Interviewer: The starting design is an antibody Fv against a RelE/ParE family toxin from an Adlercreutzia type II toxin-antitoxin system.

Target: MKYTLEFYETETGSCPVADFLISLPAKARRKATTYFEVLEEGGPNLREPYTKHLRDGLYELRCQCGQDTMRFIFFYFENRIIAATNGFREKTRKTPARELRLADERRKDYVRRYSNEA

Starting design: VH: QVQLQQSGPRLVRPSQTLSLTCAISGDSVSNSKAAWSWIRQSPSRGLEWLGRTYLRMRWSNDYAVSVKSRITVNPDTSRNQFTLQLNSVTPEDTALYYCARSPIKWFGNYPEFDYWGQGTLVTVSS VL: QSALTQPASVSGSPGQSITISCTGTSSDDPPWNFVSWYQQHPDKAPKVLLYEATERPSGVSSRFSGSKSGNTASLTISGLQAEDQADYHCSSLASHVIVVFGGGTKLTVL

Backbone model:
């Protein structure tokens, strides 16, 4: 069905994906924003080369703008939410282990706090 | 063509609540690509962003730290408008108040206010 | 925190170019990628001239241009005209949701 995309926020209100996007040059940020629009519209139907399944329900949105190689980790929640957890630069094909661990931790925190707020 | 039309009282007594309304035409307050802000202007402080409301998965609000304890910004989807409530006002809240629209791109409050209301001068005085 | 610093006033003659600065007072890091500029005539609402430091909305004259370097953004008005006499404001992000404005600059066209 229709998905809604949102960015993970910490308990203190920090938003890692937003901070990463704000740090980007305007052209790269605009391209990343377009990719998020496509992801929200397509949901699970959006496939390679735009998205890649990583592991355990974690996915990666891949966006390149000139020399800027940007990646965003996200997960699907309750068949209606796309939650983006981290954004980073990475030129290699492998997702850094640190980013995967951060995504796992942020997903757990997201799910825990969402359940407490329901 | 998007137009924002403001209304509300021009005189408010100290300790009372300032309430203003911004009616929208040519767009919807429920437009998920836009956020709806209140901004005020005074000779001593210049332009000052106060807060906003927007609809993504749910209605959300962001407020400036200086007023966060006193401000509420609410949408009204049935009338296609949004409101400002500022509680416990003092003479320092005397200002020209504007409503404004900005784009929303999943996150962030972009300082790209493309449509503004006409302004409402509110005086806080006894 | 700290507001954006603009000169209180600038002046120029018709046909000249003038530049208005907007300087952050603390950190050198973004959000300077999100600087916007507004023109405000007396008794009128501000009108956006530039966003993201250099981008011009449709319908805004190419006489208005923007740049940034380090902790300073600049608005340049070329071919100065009488109707350019107005107040000019810069704005940027203090955080991903908090907008701050400069104190404003009064431009007088001599």
């Amino acid at each position: 069905m229709k998905y809604t995309l949102e960015f993970y926020e910490t308990e203190t209100g920090s938003c890692p994906v937003a901070d990463f996007l704000i740090s980007l040059p305007a052209k790269a940020r605009r391209k990343a924003t377009t990719y998020f629009e496509v992801l929200e519209e397509g949901g699970p139907n959006l496939r390679e080369p735009y998205t890649k399944h990583l592991r355990d329900g974690l996915y990666e949105l891949r966006c390149q703008c000139g020399q800027d190689t940007m990646r965003f980790i996200f997960f699907y929640f309750e068949n209606r939410i796309i939650a983006a957890t981290n954004g980073f630069r990475e030129k290699t094909r492998k997702t850094p282990a640190r980013e995967l661990r951060l995504a796992d931790e942020r997903r757990k925190d997201y799910v825990r706090r969402y359940s407490n707020e329901a | 063509q998007v137009q924002l039309q403001q209304s509300g009282p021009r005189l408010v007594r100290p300790s009372q609540t300032l309430s203003l309304t911004c009616a929208i035409s040519g767009d919807s307050v429920s437009n998920s690509k836009a956020a709806w802000s209140w901004i005020r202007q005074s000779p001593s402080r210049g332009l000052e962003w106060l807060g906003r409301t927007y609809l993504r998965m749910r209605w959300s609000n962001d407020y400036a730290v200086s007023v966060k304890s006193r401000i509420t910004v609410n949408p009204d989807t049935s009338r296609n408008q949004f409101t400002l409530q500022l509680n416990s006002v003092t003479p320092e809240d005397t200002a020209l108040y504007y409503c404004a629209r900005s784009p929303i791109k999943w996150f962030g409050n972009y300082p790209e206010f493309d449509y503004w209301g006409q302004g409402t001068l509110v005086t806080v005085s006894s | 925190q700290s507001a954006l610093t603009q000169p209180a006033s600038v002046s120029g003659s018709p046909g000249q170019s003038i530049t208005i600065s907007c300087t952050g007072t603390s950190s050198d890091d973004p959000p300077w990628n999100f600087v916007s500029w507004y023109q405000q005539h007396p008794d009128k609402a501000p009108k956006v001239l530039l966003y993201e430091a250099t981008e011009r909305p449709s319908g805004v004259s190419s006489r208005f241009s923007g740049s940034k370097s380090g902790n300073t953004a600049s608005l340049t008005i070329s071919g100065l005209q009488a109707e350019d006499q107005a107040d000019y404001h810069c704005s940027s992000l203090a955080s991903h949701v908090i907008v701050v404005f400069g104190g404003g600059t009064k431009l007088t066209v001599l």

With each chain numbered sequentially, not by an antibody scheme, how does it sit?

Designer: Every structure and outcome here is computed, not measured. Heavy-chain W106 lies against target F7, T33, F36 and E37, with neighboring F107 on target F7 and A18. Heavy-chain M57 rests on the target's strands at E6 and I81, while light-chain F34 covers its helical residues I22 and R29.

Interviewer: The first step is R to E at heavy-chain position 56. What happens?

Designer: The arginine, in CDR-H2, forms a salt bridge with target E40. Reversing its charge is computed to be unfavorable. No reliable pose emerges, but repulsion from that glutamate is a plausible cause.

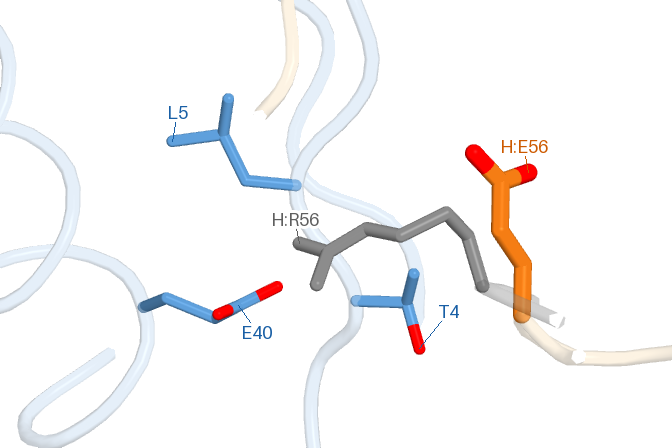
Heavy-chain R to E at position 56 with target T4, L5 and E40, showing the old side chain gray, the new one orange and target residues blue. Throughout, dashed lines are the polar contacts of just the one model drawn; a bond that most other predictions lack is treated as absent in the text.

Interviewer: What about heavy-chain W to D at position 106 with F to Y at 107?

Designer: These are the CDR-H3 rings around target F7. The pair of changes is computed to be unfavorable, and the binder's placement becomes uncertain. Lost hydrophobic packing may contribute, though neither change is isolated.

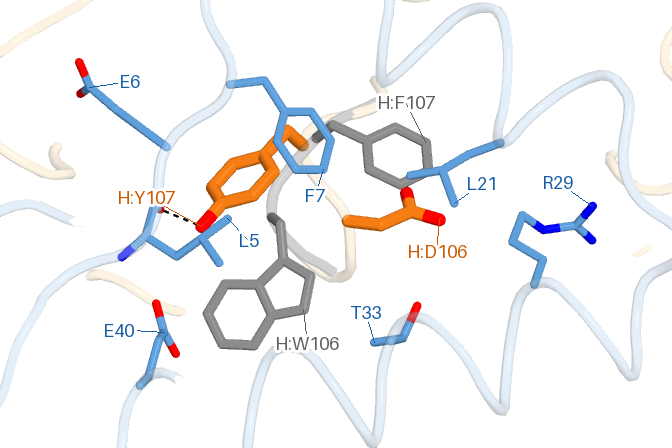
Heavy-chain W to D at position 106 and F to Y at 107, with target F7 and T33.

Interviewer: And R to N at heavy-chain position 58, with P to S at light-chain position 31?

Designer: The arginine has no lasting contact, and the proline only grazes target I22. This step is computed to be neutral. The replacements are just as peripheral, which probably explains it. The start remains the reference, meaning the best design so far.

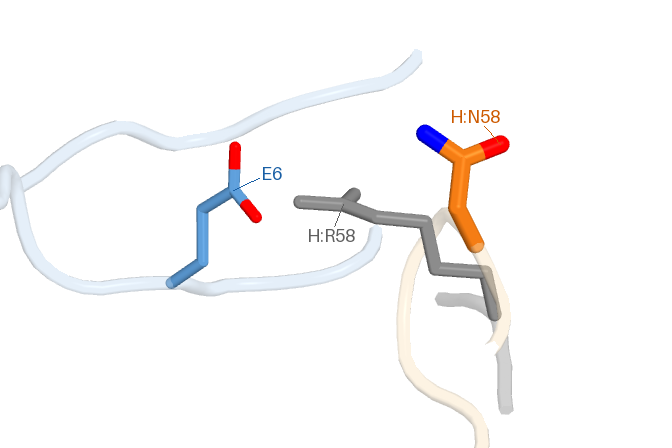
Heavy-chain R to N at position 58, with target E6.

Interviewer: Suppose heavy-chain R to E at position 56 comes with light-chain N to W at 33 and E to D at 52?

Designer: The arginine pairs with target E40, the asparagine hydrogen-bonds to target L24's backbone, and the glutamate bridges target R29 and R30. The combination is computed to be unfavorable, with no dependable pose. The heavy-chain change fares poorly alone, so the others cannot be judged.

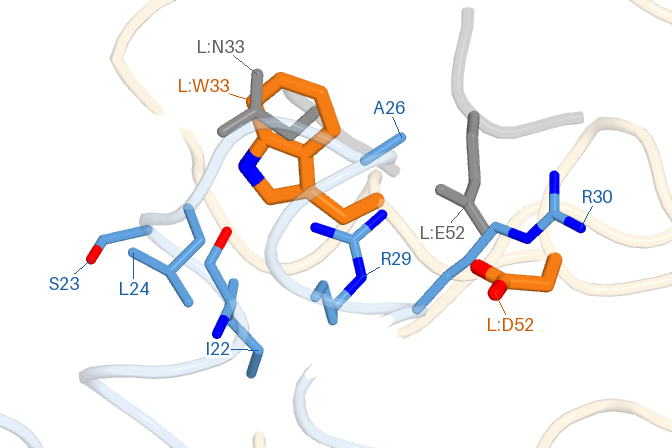
Light-chain N to W at position 33 and E to D at 52, with target L24, R29 and R30.

Interviewer: How does R to T at heavy-chain position 56 compare?

Designer: It gives up the same salt bridge to target E40 and is computed to be neutral. Threonine brushes target E6, while heavy-chain F107 picks up target R29. The bridge seems dispensable here, suggesting that glutamate's problem is its negative charge.

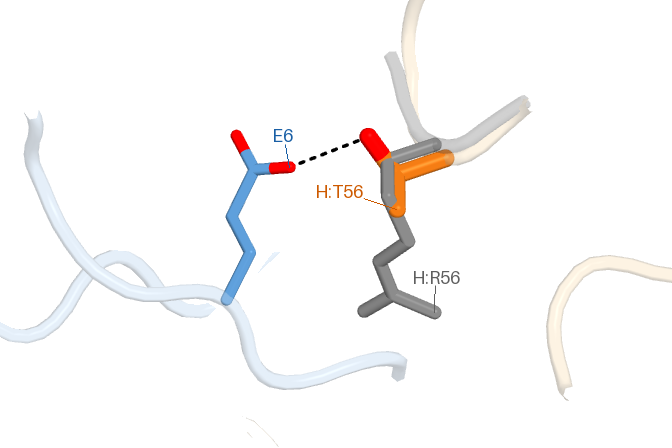
Heavy-chain R to T at position 56 with target E6, the old binder overlaid on the new pose.

Interviewer: What does W to K at heavy-chain position 106 do?

Designer: Tryptophan covers target F7, T33, F36 and E37. Lysine is computed to be unfavorable and leaves the pose unresolved. Presumably a flexible, charged chain cannot replace that packing in an otherwise unchanged loop.

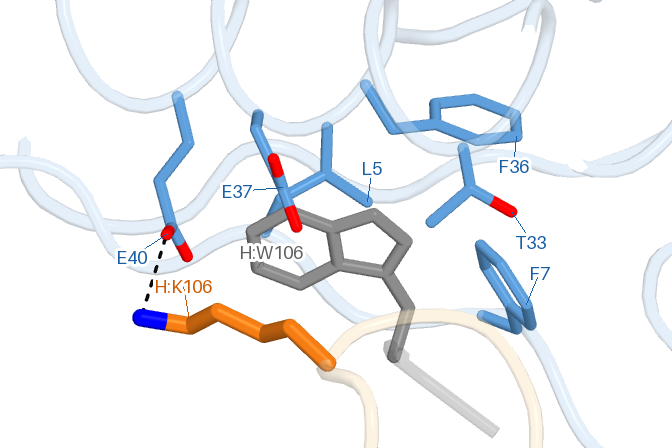
Heavy-chain W to K at position 106, with target F7, T33, F36 and E37.

Interviewer: And V to K at light-chain position 97?

Designer: This CDR-L3 valine makes no consistent contact. The change is computed to be favorable and enters the reference. Lysine forms a salt bridge with target loop residue E9, and heavy-chain R58 settles against target Y114. The likely benefit is a long, positive side chain reaching an acid that valine cannot engage.

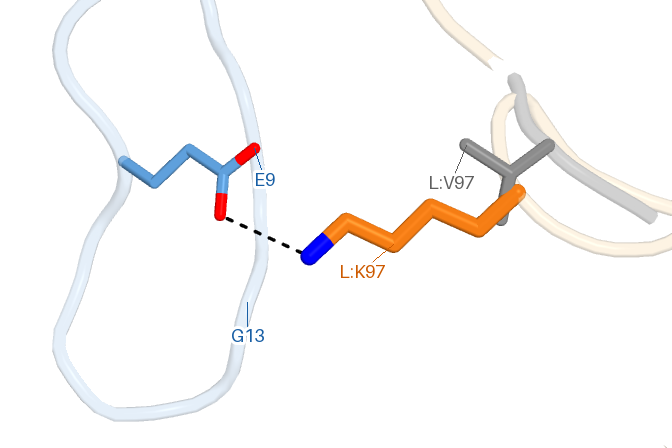
Light-chain V to K at position 97, with target E9 and G13.

Interviewer: What follows from heavy-chain R to L at position 56 and R to Y at 58, plus light-chain N to T at 33?

Designer: In this reference, heavy-chain R56 engages target E40 and the L5 backbone. Heavy-chain R58 bridges target E6 and E117 and lies against Y114, while light-chain N33 touches target R29. The step is computed to be strongly unfavorable. No trustworthy pose results, but removing both positive charges from an acidic surface could explain the loss.

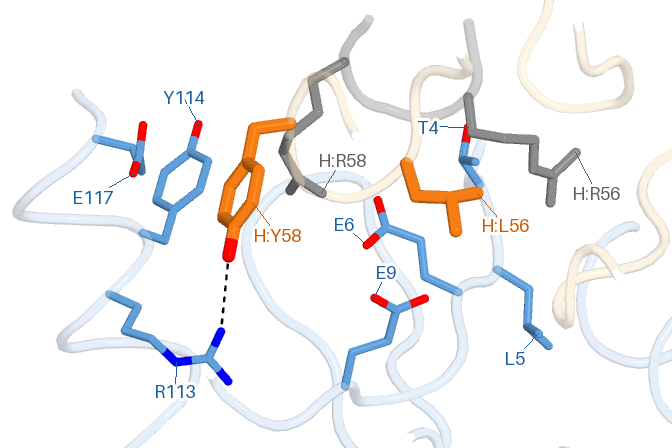
Heavy-chain R to L at position 56 and R to Y at 58, with target L5, E6, Y114 and E117.

Interviewer: Take heavy-chain W to D at position 106 and G to L at 108, with light-chain P to Y at 31. How do they fare?

Designer: The tryptophan now spans target L5, F7, T33, F36, E37 and E40, and hydrogen-bonds to L5's backbone. The glycine has no stable partner, and the proline rests on target I22. Together the changes are computed to be strongly favorable, and all carry forward.

The pose shifts. Heavy-chain D106 hydrogen-bonds to target T33, heavy-chain L108 covers target A18 and I22, and light-chain Y31 stays on I22. Heavy-chain F107 leaves target A18 and gains L5, T33 and F36, while heavy-chain K33 loses a salt bridge to target E40. Phenylalanine apparently inherits tryptophan's patch as leucine fills in beside it. That may be why aspartate is tolerated this time, though no single change can take the credit.

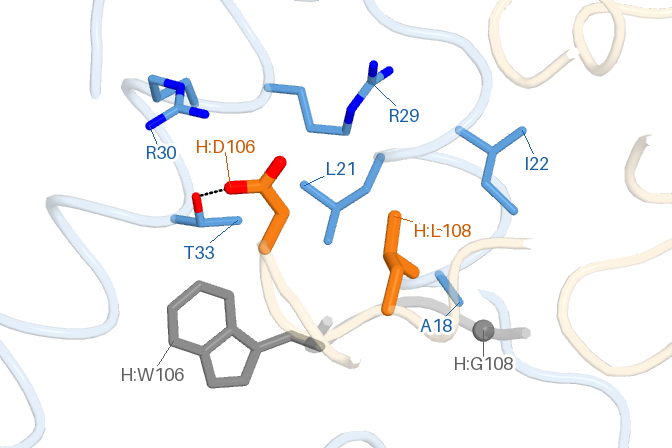
Heavy-chain W to D at position 106 and G to L at 108 with target A18, I22 and T33, the old binder overlaid on the new pose.

Interviewer: What about F to T at heavy-chain position 107 and L to F at light-chain position 93?

Designer: The phenylalanine contacts target L5, F7, T33, F36, E37 and E40, while the leucine skims target I22. This pair is computed to be unfavorable. Threonine retains only target F7, and the new light-chain ring leans on I22, probably too little to repay the lost packing.

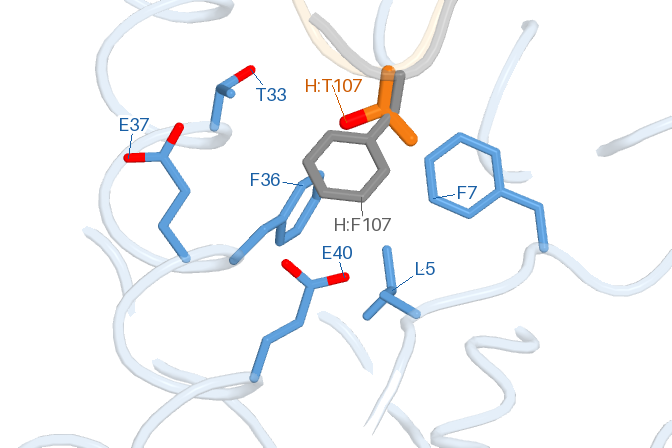
Heavy-chain F to T at position 107, with target L5, F7, T33 and F36.

Interviewer: And light-chain N to D at position 33 with H to S at 96?

Designer: The asparagine, in CDR-L1, now scarcely reaches target L24. The histidine, in CDR-L3, hydrogen-bonds to target G13's backbone and touches S14, C15 and A18. Computed to be favorable, both changes join the reference.

Aspartate forms a salt bridge with target R29. Serine sits against target A18 and D19, making hydrogen bonds to D19 that include a backbone one. Elsewhere, heavy-chain K68 bonds to target T12's backbone, while heavy-chain D106 loses its hydrogen bond to target T33 and approaches the like-charged E37. Better polar pairing along the helices likely outweighs that cost.

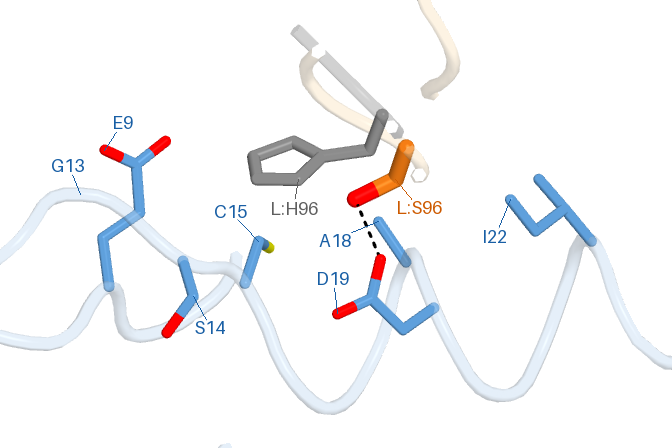
Light-chain H to S at position 96, with target G13, A18 and D19.

Interviewer: How about light-chain F to E at position 34, E to Y at 52 and K to R at 97?

Designer: The phenylalanine covers target I22 and R29, the glutamate now just grazes target R30, and the lysine bridges target E9 and touches C15. The result is computed to be strongly unfavorable. The new glutamate meets target A26 and pairs with R30, tyrosine makes a backbone hydrogen bond with R30, and arginine keeps the E9 bridge. My inference is that these polar contacts cannot replace the ring's packing, though the changes are not separated.

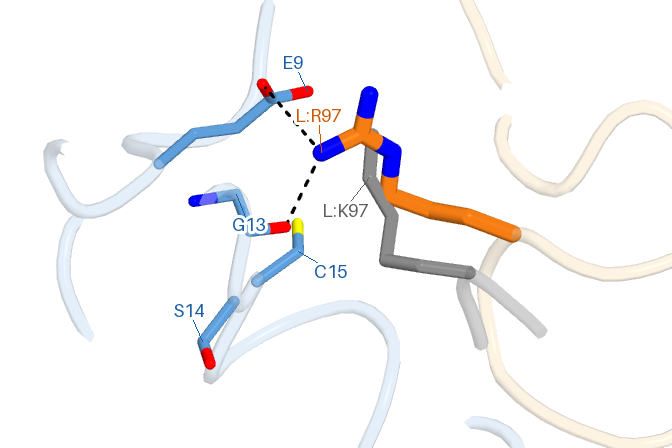
Light-chain K to R at position 97, with target E9, G13 and C15.

Interviewer: What comes of M to A at heavy-chain position 57 and S to Y at light-chain position 96?

Designer: Methionine rests on target T4, E6 and I81, and serine holds target D19. The step is computed to be neutral, so the reference stands. Alanine keeps methionine's partners. Tyrosine gives up target D19 for hydrogen bonds to E9 and the G13 backbone, plausibly an even trade.

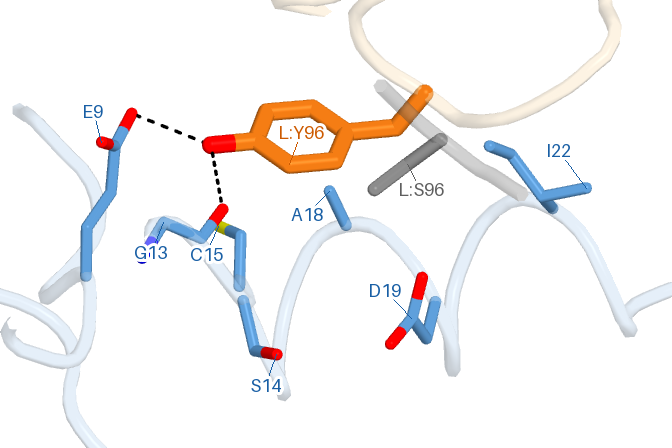
Light-chain S to Y at position 96, with target E9, G13 and D19.

Interviewer: And light-chain Y to P at position 31 with S to D at 95?

Designer: Tyrosine lies on target I22, and serine lightly touches target D19 and I22. The effect is computed to be neutral, and neither change is kept. Proline has no persistent contact, and aspartate sits near the negative target D19. Both look costly, so the contacts do not explain this result.

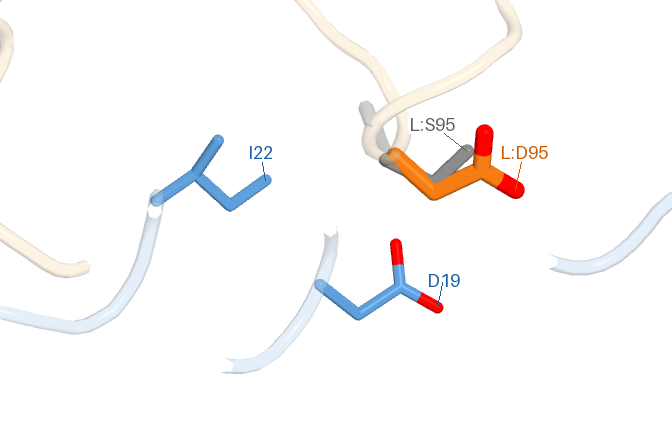
Light-chain S to D at position 95, with target D19 and I22.

Interviewer: What about heavy-chain D to S at position 106, with light-chain Y to F at 31 and K to R at 97?

Designer: The aspartate bridges target R30 and touches T33, close to E37. Tyrosine contacts target I22, and lysine target E9 and C15. These changes are computed to be neutral, leaving the reference intact. Serine hydrogen-bonds to target E37, perhaps offsetting the lost bridge. Phenylalanine and arginine preserve their predecessors' contacts, which suggests arginine is not the main cause of the earlier large loss.

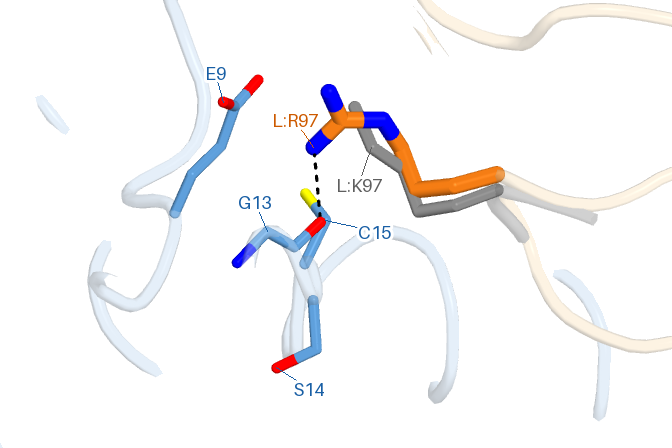
Light-chain K to R at position 97, with target E9, G13 and C15.

Interviewer: And light-chain D to G at position 33 with S to R at 96?

Designer: The aspartate pairs with target R29, and the serine with target D19. Replacing them is computed to be unfavorable. Glycine holds nothing steadily, while arginine bridges target E9, bonds to G13's backbone and lies along C15, A18 and I22. Since a step with tyrosine at light-chain 96 is tolerated, the lost R29 bridge is the likelier cause, though unproven.

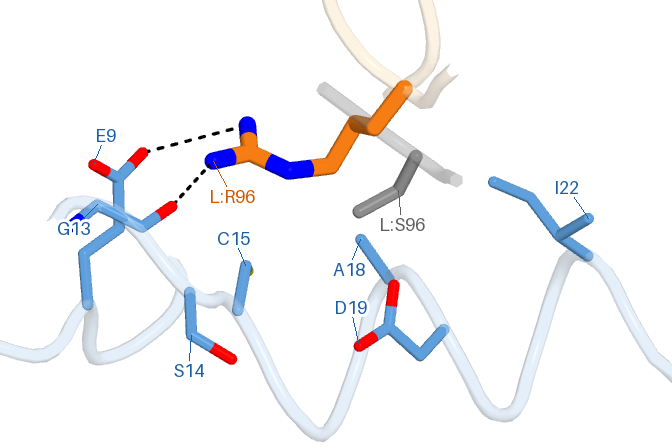
Light-chain S to R at position 96, with target E9, G13, D19 and I22.

Interviewer: Which design is best overall?

Designer: It carries heavy-chain D106 and L108 with light-chain Y31, D33, S96 and K97. It is computed to be far more favorable than the start, with a confidently predicted interface.

Its sequence: VH: QVQLQQSGPRLVRPSQTLSLTCAISGDSVSNSKAAWSWIRQSPSRGLEWLGRTYLRMRWSNDYAVSVKSRITVNPDTSRNQFTLQLNSVTPEDTALYYCARSPIKDFLNYPEFDYWGQGTLVTVSS VL: QSALTQPASVSGSPGQSITISCTGTSSDDPYWDFVSWYQQHPDKAPKVLLYEATERPSGVSSRFSGSKSGNTASLTISGLQAEDQADYHCSSLASSKIVVFGGGTKLTVL

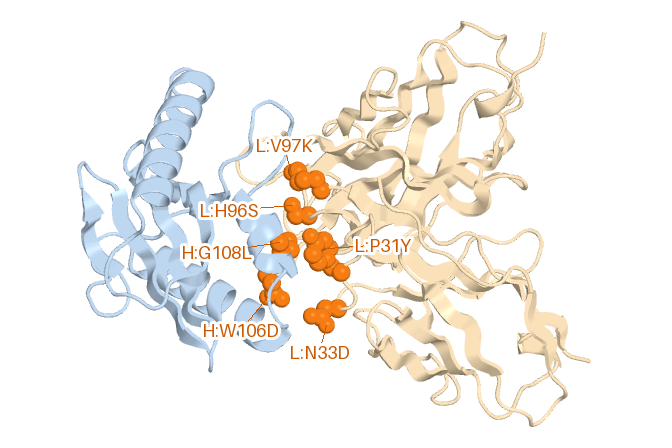
The whole final complex, with the target pale blue, the binder pale orange and side chains that differ from the start as orange spheres.

Interviewer: What does this target want from a binder?

Designer: The predictions favor a hydrophobic center: phenylalanine at heavy-chain 107 against target L5, F7 and F36, leucine at heavy-chain 108 against target A18, L21 and I22, and a ring at light-chain 34 over target I22 and R29. With that arrangement, heavy-chain 106 can be small and polar.

Around it they favor complementary charges: positive at light-chain 97 for target E9 and at heavy-chain 58 for target E6 and E117, and negative at light-chain 33 for target R29. Light-chain 96 accommodates a hydrogen-bonding serine or tyrosine. Most of these preferences are inferred from grouped changes.

The predictions argue against an acid at heavy-chain 56, against removing heavy-chain R56 and R58 together, and against trading a central ring for a polar side chain unless another residue takes over its packing.